The target was a PqqD family protein from Planctomycetota: MNFTEHTKIRKEKFGTVVFDTLTEKIFITDEVGSEILRLVEQGMDLPEIVSTLADSYDGDREAMEKDIAEFAEQLKSNKIICESSQE

The starting design was a 91-residue minibinder: KKLRKVYSKKLIKKIAKALNKVLKEARKEYKKVKSEKARLKIMLKLIDKLVKIIQEYKDKNPPILKPWSPPYTLERSLKSDNPVKILFDGQ

The two are predicted to dock like this:
């Protein structure tokens, strides 16, 4: 997964501010959302992100997978991230 | 393993309401200008204000610690008067 070209990120203590210069929208997320965005920035795919967070948090694995997938779908539907494309 | 910092829905709604006040003023300024540079300046100034508000609310209201809770996103738009939307509120 990769950030879209128009996505700008500002990391904060409480989380992350994401703004999109094309859609002129601002998205604000919490600390876990910020951690997911950091892992996307590192080039991780969804399974890798789930595995990384499951190692860090003691939540129910199935619930965590669902929650992270839903968050990623929100990012995709708002054009913050996209699947890797052909180079 | 870490514990997830979770803030109440009541606090998140208070934050969202406070952010909407600042957004209203920014939208007025945004509609008056057409330059991409001027619009970016308004957006960055707005983000500075939003960051301060969020941090102040969270500094005054300590979180609850849980094993896990879903991440959340607050979405706002400068182009339209869309109502405040909590895309994912942590529950």
């Amino acid at each position: 997964m990769n950030f879209t070209e128009h996505t700008k990120i500002r990391k904060e203590k409480f989380g992350t501010v994401v703004f999109d210069t094309l859609t002129e929208k601002i998205f604000i997320t919490d600390e876990v959302g910020s951690e997911i965005l950091r892992l996307v920035e590192q080039g991780m795919d969804l399974p890798e992100i789930v595995s990384t967070l499951a190692d860090s948090y003691d939540g129910d694995r199935e619930a965590m997978e669902k929650d992270i997938a839903e968050f990623a779908e929100q990012l995709k539907s708002n054009k913050i991230i996209c699947e890797s494309s052909q180079e | 393993k870490k514990l997830r910092k979770v803030y109440s829905k009541k606090l998140i709604k208070k934050i969202a309401k406070a952010l909407n006040k600042v957004l209203k003023e920014a939208r007025k300024e945004y509609k008056k200008v057409k330059s991409e540079k001027a619009r970016l300046k308004i957006m960055l100034k707005l983000i500075d204000k939003l960051v301060k508000i969020i941090q102040e609310y969270k500094d005054k209201n300590p979180p609850i610690l849980k094993p896990w809770s879903p991440p959340y996103t607050l979405e706002r738009s400068l182009k339209s008067d869309n109502p405040v939307k909590i895309l994912f509120d942590g529950q």

The site centred on the target's strands. The binder's third strand paired with the backbone of target Ile26 and Ile28, while its second helix covered their side chains along with target Phe14, Val17 and Phe19. The binder's N-terminus and the loop carrying Trp68 met a neighbouring, acidic region around target Val32 and Tyr57.

All structures and binding outcomes here were computed by a predictive model, not measured. Each design was built on and compared with the best one so far, called the baseline.

## Design 1: Lys2Glu and Ile54Leu

Binder Lys2 had formed a salt bridge with target Glu35 and lain against Ser56 and Tyr57, while binder Ile54 touched target Phe14 and Ile28. Per the model, swapping them for glutamate and leucine probably lowered affinity greatly. The variant could not be placed reliably and was dropped. Repulsion from target Glu35 was a plausible cause, but so was a poorer fit of leucine.

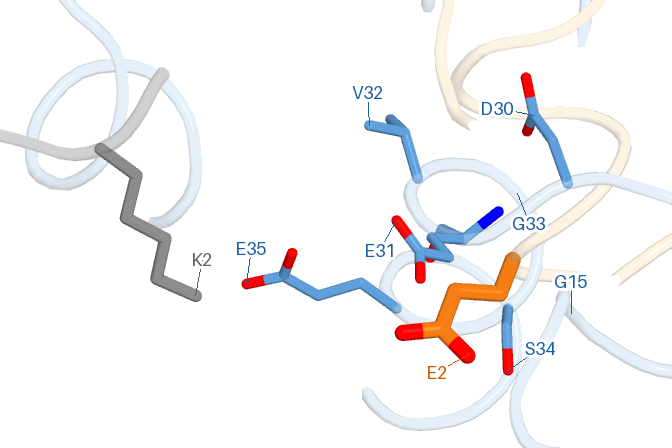
Lys2Glu is overlaid on the baseline's pose, with the old side chain gray, the new one orange and target residues, including Glu31, Val32 and Glu35, blue. Each close-up shows one of several predicted models, with close polar atoms joined by dashes; the discussion ignores those that don't recur across predictions.

## Design 2: Leu40Phe and Lys58Tyr

On the binder's second helix, Leu40 had grazed target Phe19 and Thr21, and Lys58 had rested on target Phe14. The doubly aromatic variant was predicted to bind about as well as the baseline. Binder Phe40 settled against target Phe19, and Tyr58 kept the contact with target Phe14. Extra bulk at these edges apparently added little, and neither swap was kept.

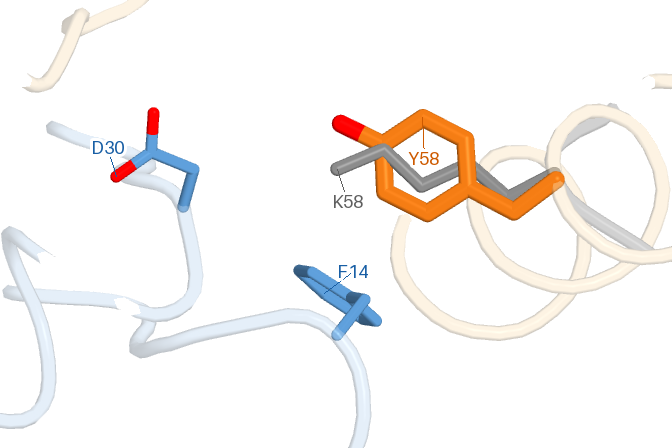
Lys58Tyr is shown with target Phe14 and Asp30.

## Design 3: Glu75Val

Glu75, on the binder's third strand, had paired with target Lys25 and leaned on Phe27. With valine there, the computed binding call was essentially unchanged. Val75 still touched target Phe27 but lost the salt bridge, while binder Lys79 gained contacts with target Leu22 and Thr23. The charge pair seemed either dispensable or offset by those gains. The baseline stayed.

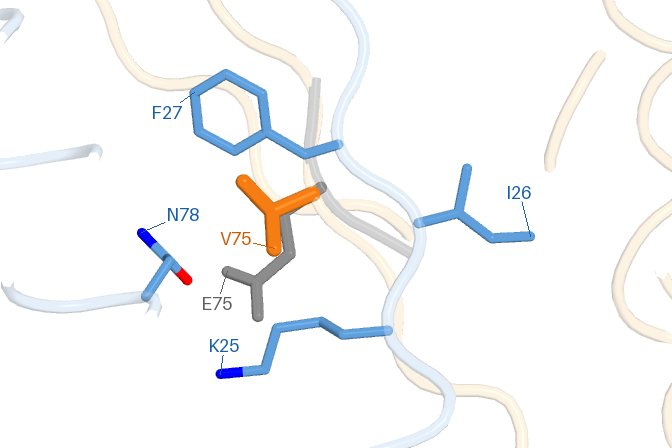
Glu75Val is shown with target Lys25, Ile26, Phe27 and Asn78.

## Design 4: Ile47Phe

Ile47, midway along the binder's second helix, had sat against target Arg10, Val17 and Phe19. Once it became phenylalanine, the modelled interaction was severely undermined. No dependable arrangement of the complex emerged, and the swap was discarded. The rigid ring was probably too bulky for the space between the helix and the target's strands.

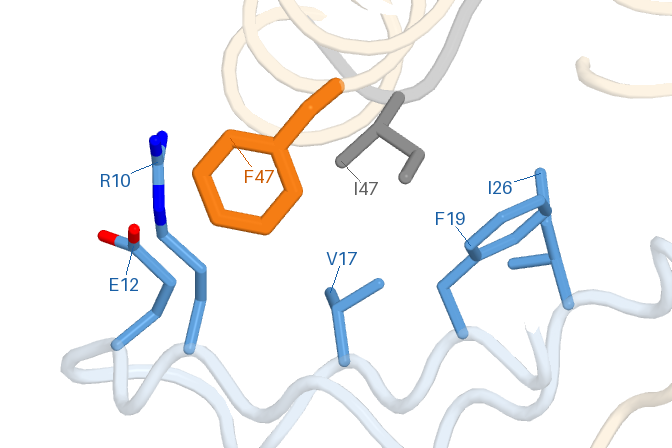
Ile47Phe is shown among target residues including Arg10, Val17 and Phe19.

## Design 5: Leu50Asp

Leu50, a turn further along the binder helix, had covered target Ile26 and Ile28. According to the structural model, swapping it for aspartate increased binding. Asp50 touched only target Ile28, but binder Ile47 and Arg76 now lay against target Ile26, and binder Lys79 hydrogen-bonded to the backbone of target Leu22. A charge beside hydrophobic residues is usually costly, so the benefit may have come from a shorter side chain letting its neighbours settle. This design became the baseline.

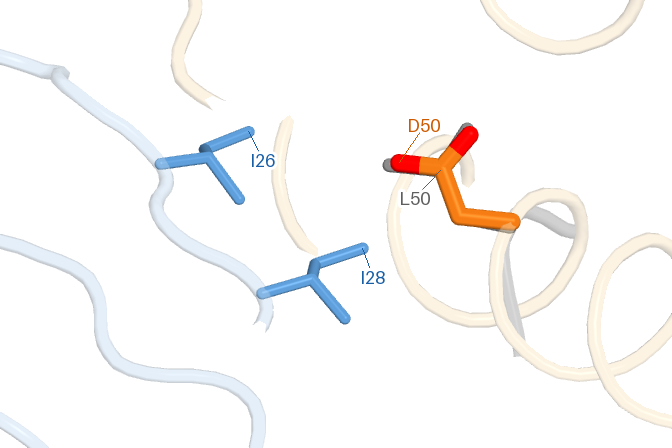
Leu50Asp is shown with target Ile26 and Ile28.

## Design 6: Val51Arg

Binder Val51, on the same helix, had contacted target Glu12 and Phe14. Per the model, arginine there probably cut affinity sharply. Arg51 still reached target Phe14 but brought its positive charge close to target Arg10. Some contacts formed elsewhere, while others disappeared, including that of binder Leu44 with target Phe19. Repulsion and crowding were the likely causes, and valine stayed.

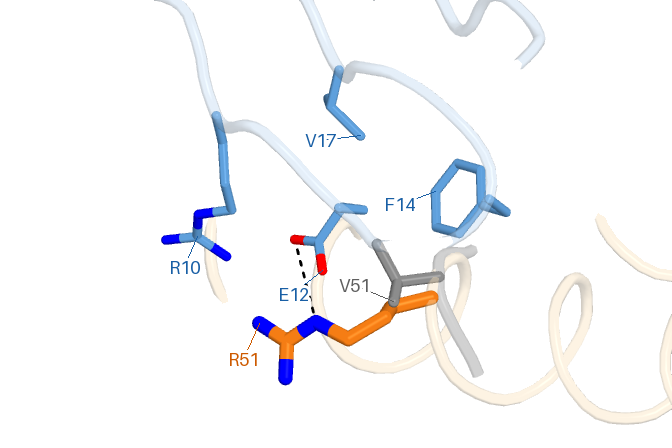
Val51Arg is shown with target Arg10, Glu12, Phe14 and Val17.

## Design 7: Ile47Gln

In the baseline, binder Ile47 touched target Arg10, Val17, Phe19 and Ile26. The glutamine variant was predicted to be a far weaker binder. Its position on the target was uncertain, and it was set aside. An amide on this largely hydrophobic patch would probably shed water without finding enough hydrogen bonds in return.

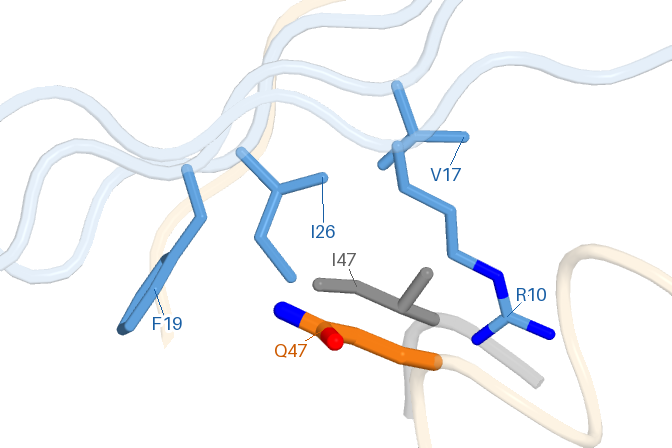
Ile47Gln is shown with target Arg10, Val17, Phe19 and Ile26.

## Design 8: Arg4Thr and Thr73Ser

Arg4, on the binder's first strand, had formed a salt bridge with target Asp30 and touched Val32 and Tyr57. Thr73, on its third strand, had rested on target Phe27. For the two swaps together, the computed binding call was much weaker than the baseline. The model offered no trustworthy complex to inspect. Either smaller side chain could have removed support, so the cause remained open and both swaps were dropped.

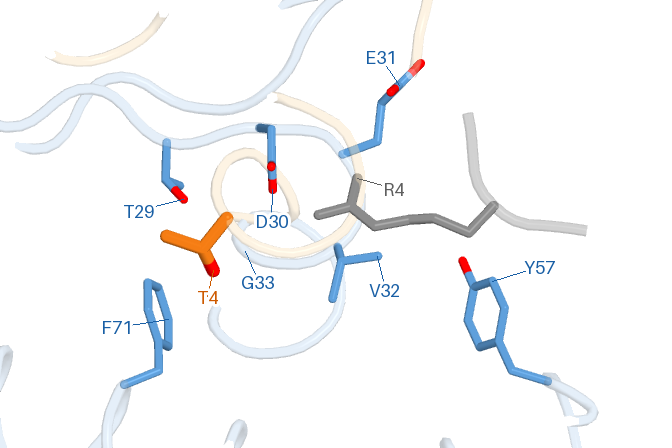
Arg4Thr is overlaid on the baseline's pose near target Asp30, Val32 and Tyr57.

## Design 9: Arg4Lys and Lys79Arg

Binder Arg4 had engaged target Asp30, Val32 and Tyr57. Lys79, in a binder loop, had bonded to the backbone of target Leu22 and touched Thr23 and Glu24. With both swaps made, the predicted interaction was about as strong as before. Lys4 kept its salt bridge to target Asp30 but left Tyr57, and Arg79 added a salt bridge to target Glu24. The two basic side chains seemed broadly interchangeable here, and the baseline stood.

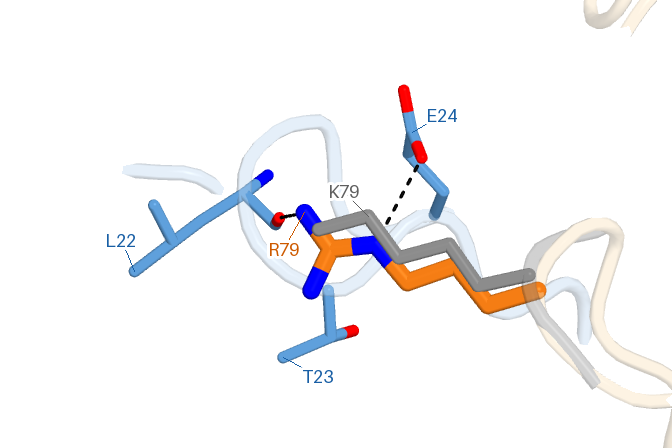
Lys79Arg is shown with target Leu22, Thr23 and Glu24.

## Design 10: Lys58Tyr

Binder Lys58, which lay against target Phe14, was swapped for tyrosine, this time alone. According to the model, binding was largely unaffected. Tyr58 met the same target residue, suggesting that ring-to-ring contact offered no more than lysine's hydrocarbon stem. The swap was not carried forward.

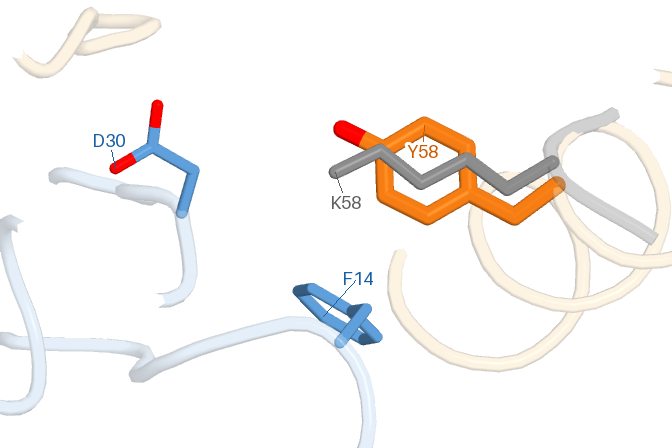
Lys58Tyr is shown beside target Phe14 and Asp30.

## Design 11: Lys1Phe and Leu3Ile

Binder Lys1 had stretched along target Asp55 to Asp58, forming a salt bridge with Asp58 and a hydrogen bond to the Ala54 backbone. Binder Leu3 had only brushed target Tyr57. Per the model, the swaps probably did not alter affinity. Phe1 lost both polar bonds but stayed against target Tyr57 and Asp58, and Ile3 remained peripheral. Such bonds at an exposed chain end may have been worth little, or the ring may have compensated. Neither swap was kept.

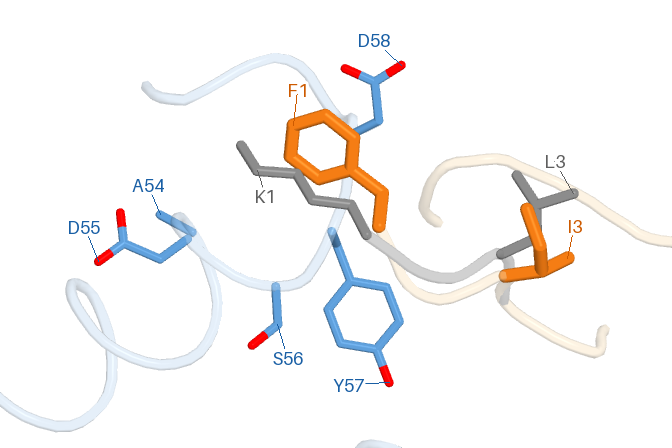
Lys1Phe and Leu3Ile are shown with target Ala54 through Asp58.

## Design 12: Arg4Ser and Leu74Ile

Binder Arg4 had reached target Asp30, Val32 and Tyr57, and binder Leu74 had paired its backbone with target Ile28. Set against the baseline, the variant was predicted to be a roughly equivalent binder. Ile74 kept the backbone bond. Ser4 lost the salt bridge, while binder Lys5 and Gln55 gained contacts with target Glu31 and Phe14, respectively. The bridge thus appeared nonessential, which pointed to threonine's branched shape at position 4, or to Thr73Ser, as the trouble in design 8. The baseline was retained.

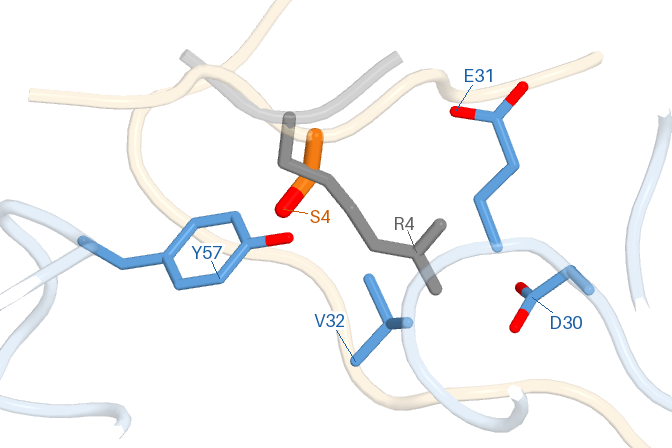
Arg4Ser is shown with target Asp30, Glu31, Val32 and Tyr57.

## Design 13: Lys1Ile and Leu40Ser

Binder Lys1 had contacted target Ala54 through Asp58, and binder Leu40 had skimmed target Phe19 and Thr21. The computed binding call for this pair was weaker than the baseline. Ile1 held only target Tyr57 and Asp58, and Ser40 made no consistent contact with the target. Because Phe1 had lost the same bonds without evident cost, serine may have destabilised the helix or exposed the patch's edge, though neither swap was tested alone. Both were dropped.

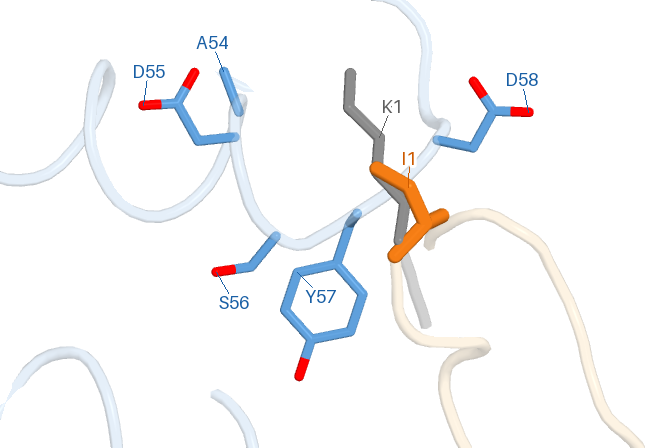
Lys1Ile is shown with target Ala54 through Asp58.

## Design 14: Lys58Gln and Arg76Gln

Binder Lys58 had rested on target Phe14. Arg76, on the binder's third strand, had paired its backbone with target Ile26 and lain across Ile26 and Ile28. Once both became glutamine, the modelled interaction was strengthened. Gln58 scarcely reached target Phe14, and Gln76 kept only the backbone bond, so the contacts did not explain the gain. Removing charge beside hydrophobic residues may have eased their burial, but neither swap could be credited alone. Both entered the baseline.

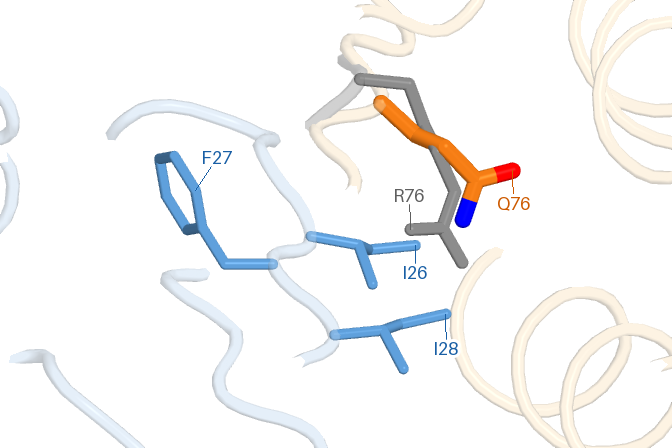
Arg76Gln is shown with target Ile26, Phe27 and Ile28.

## Design 15: Gln76Met

Binder Gln76 had met target Ile26 through its backbone alone. According to the structural model, methionine there left binding about the same. Met76 kept that bond and added side-chain contact with target Ile26, while binder Phe88 lost touch with target Phe71. More hydrophobic contact here seemed to bring no net benefit, and glutamine stayed.

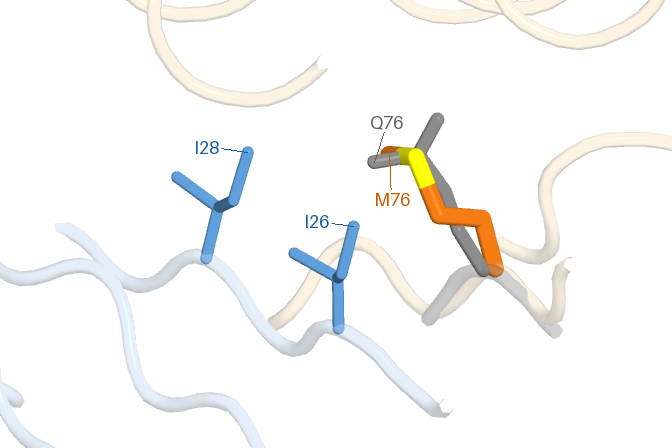
Gln76Met is shown with target Ile26 and Ile28.

## Design 16: Tyr30His and Ile47Met

Tyr30, on the binder's first helix, had hydrogen-bonded to target Glu24, and binder Ile47 had nestled among target Arg10, Val17, Phe19 and Ile26. Per the model, the swaps probably made little difference to affinity. His30 and Met47 reproduced those contacts. Histidine can also donate a hydrogen bond, and flexible, nonpolar methionine presumably fitted where phenylalanine and glutamine had not. Neither swap was adopted.

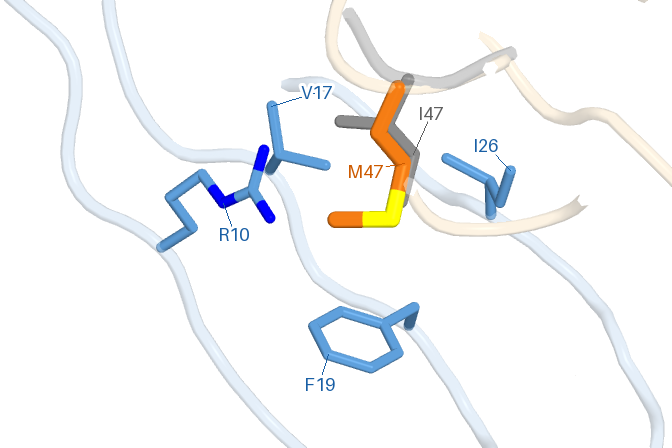
Ile47Met is shown with target Arg10, Val17, Phe19 and Ile26.

## The final design

Design 14 was the best overall. It carried Leu50Asp, Lys58Gln and Arg76Gln, had a confidently modelled interface, and was predicted to bind far better than the start.

Its sequence was: KKLRKVYSKKLIKKIAKALNKVLKEARKEYKKVKSEKARLKIMLKLIDKDVKIIQEYQDKNPPILKPWSPPYTLEQSLKSDNPVKILFDGQ

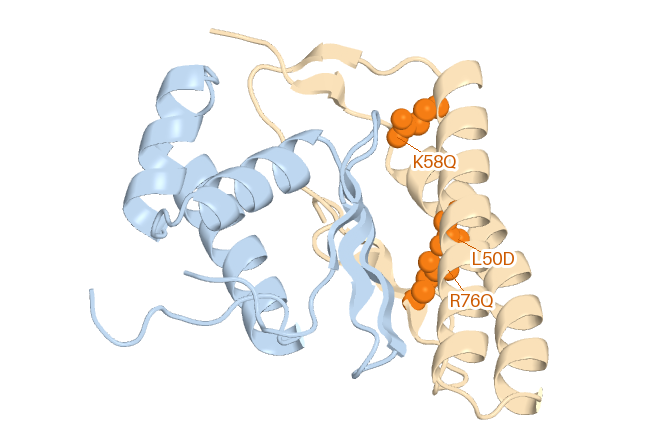
The whole final complex is shown with the target pale blue, the binder pale orange and the side chains changed by Leu50Asp, Lys58Gln and Arg76Gln as orange spheres.

The predictions favored a binder whose residues 74 to 78 paired with the target backbone from Glu24 to Ile28, with a helix covering the adjacent hydrophobic patch. On that helix, they called for a nonpolar, nonaromatic side chain at position 47, such as isoleucine or methionine, and preferred valine to arginine at 51 and aspartate to leucine at 50. At binder positions 58 and 76, a neutral pair fared better than the basic one. Binder Met43, Trp68 and Pro71 also lay in the interface but were never varied.

The salt bridges from binder positions 1, 4 and 75 could each be lost in some design without predicted cost, and added rings at 40 and 58 brought no gain. The predictions argued most directly against phenylalanine or glutamine at binder position 47 and arginine at 51, near target Arg10. They also disfavored Lys2Glu with Ile54Leu, Arg4Thr with Thr73Ser and, less severely, Lys1Ile with Leu40Ser, each judged only as a pair.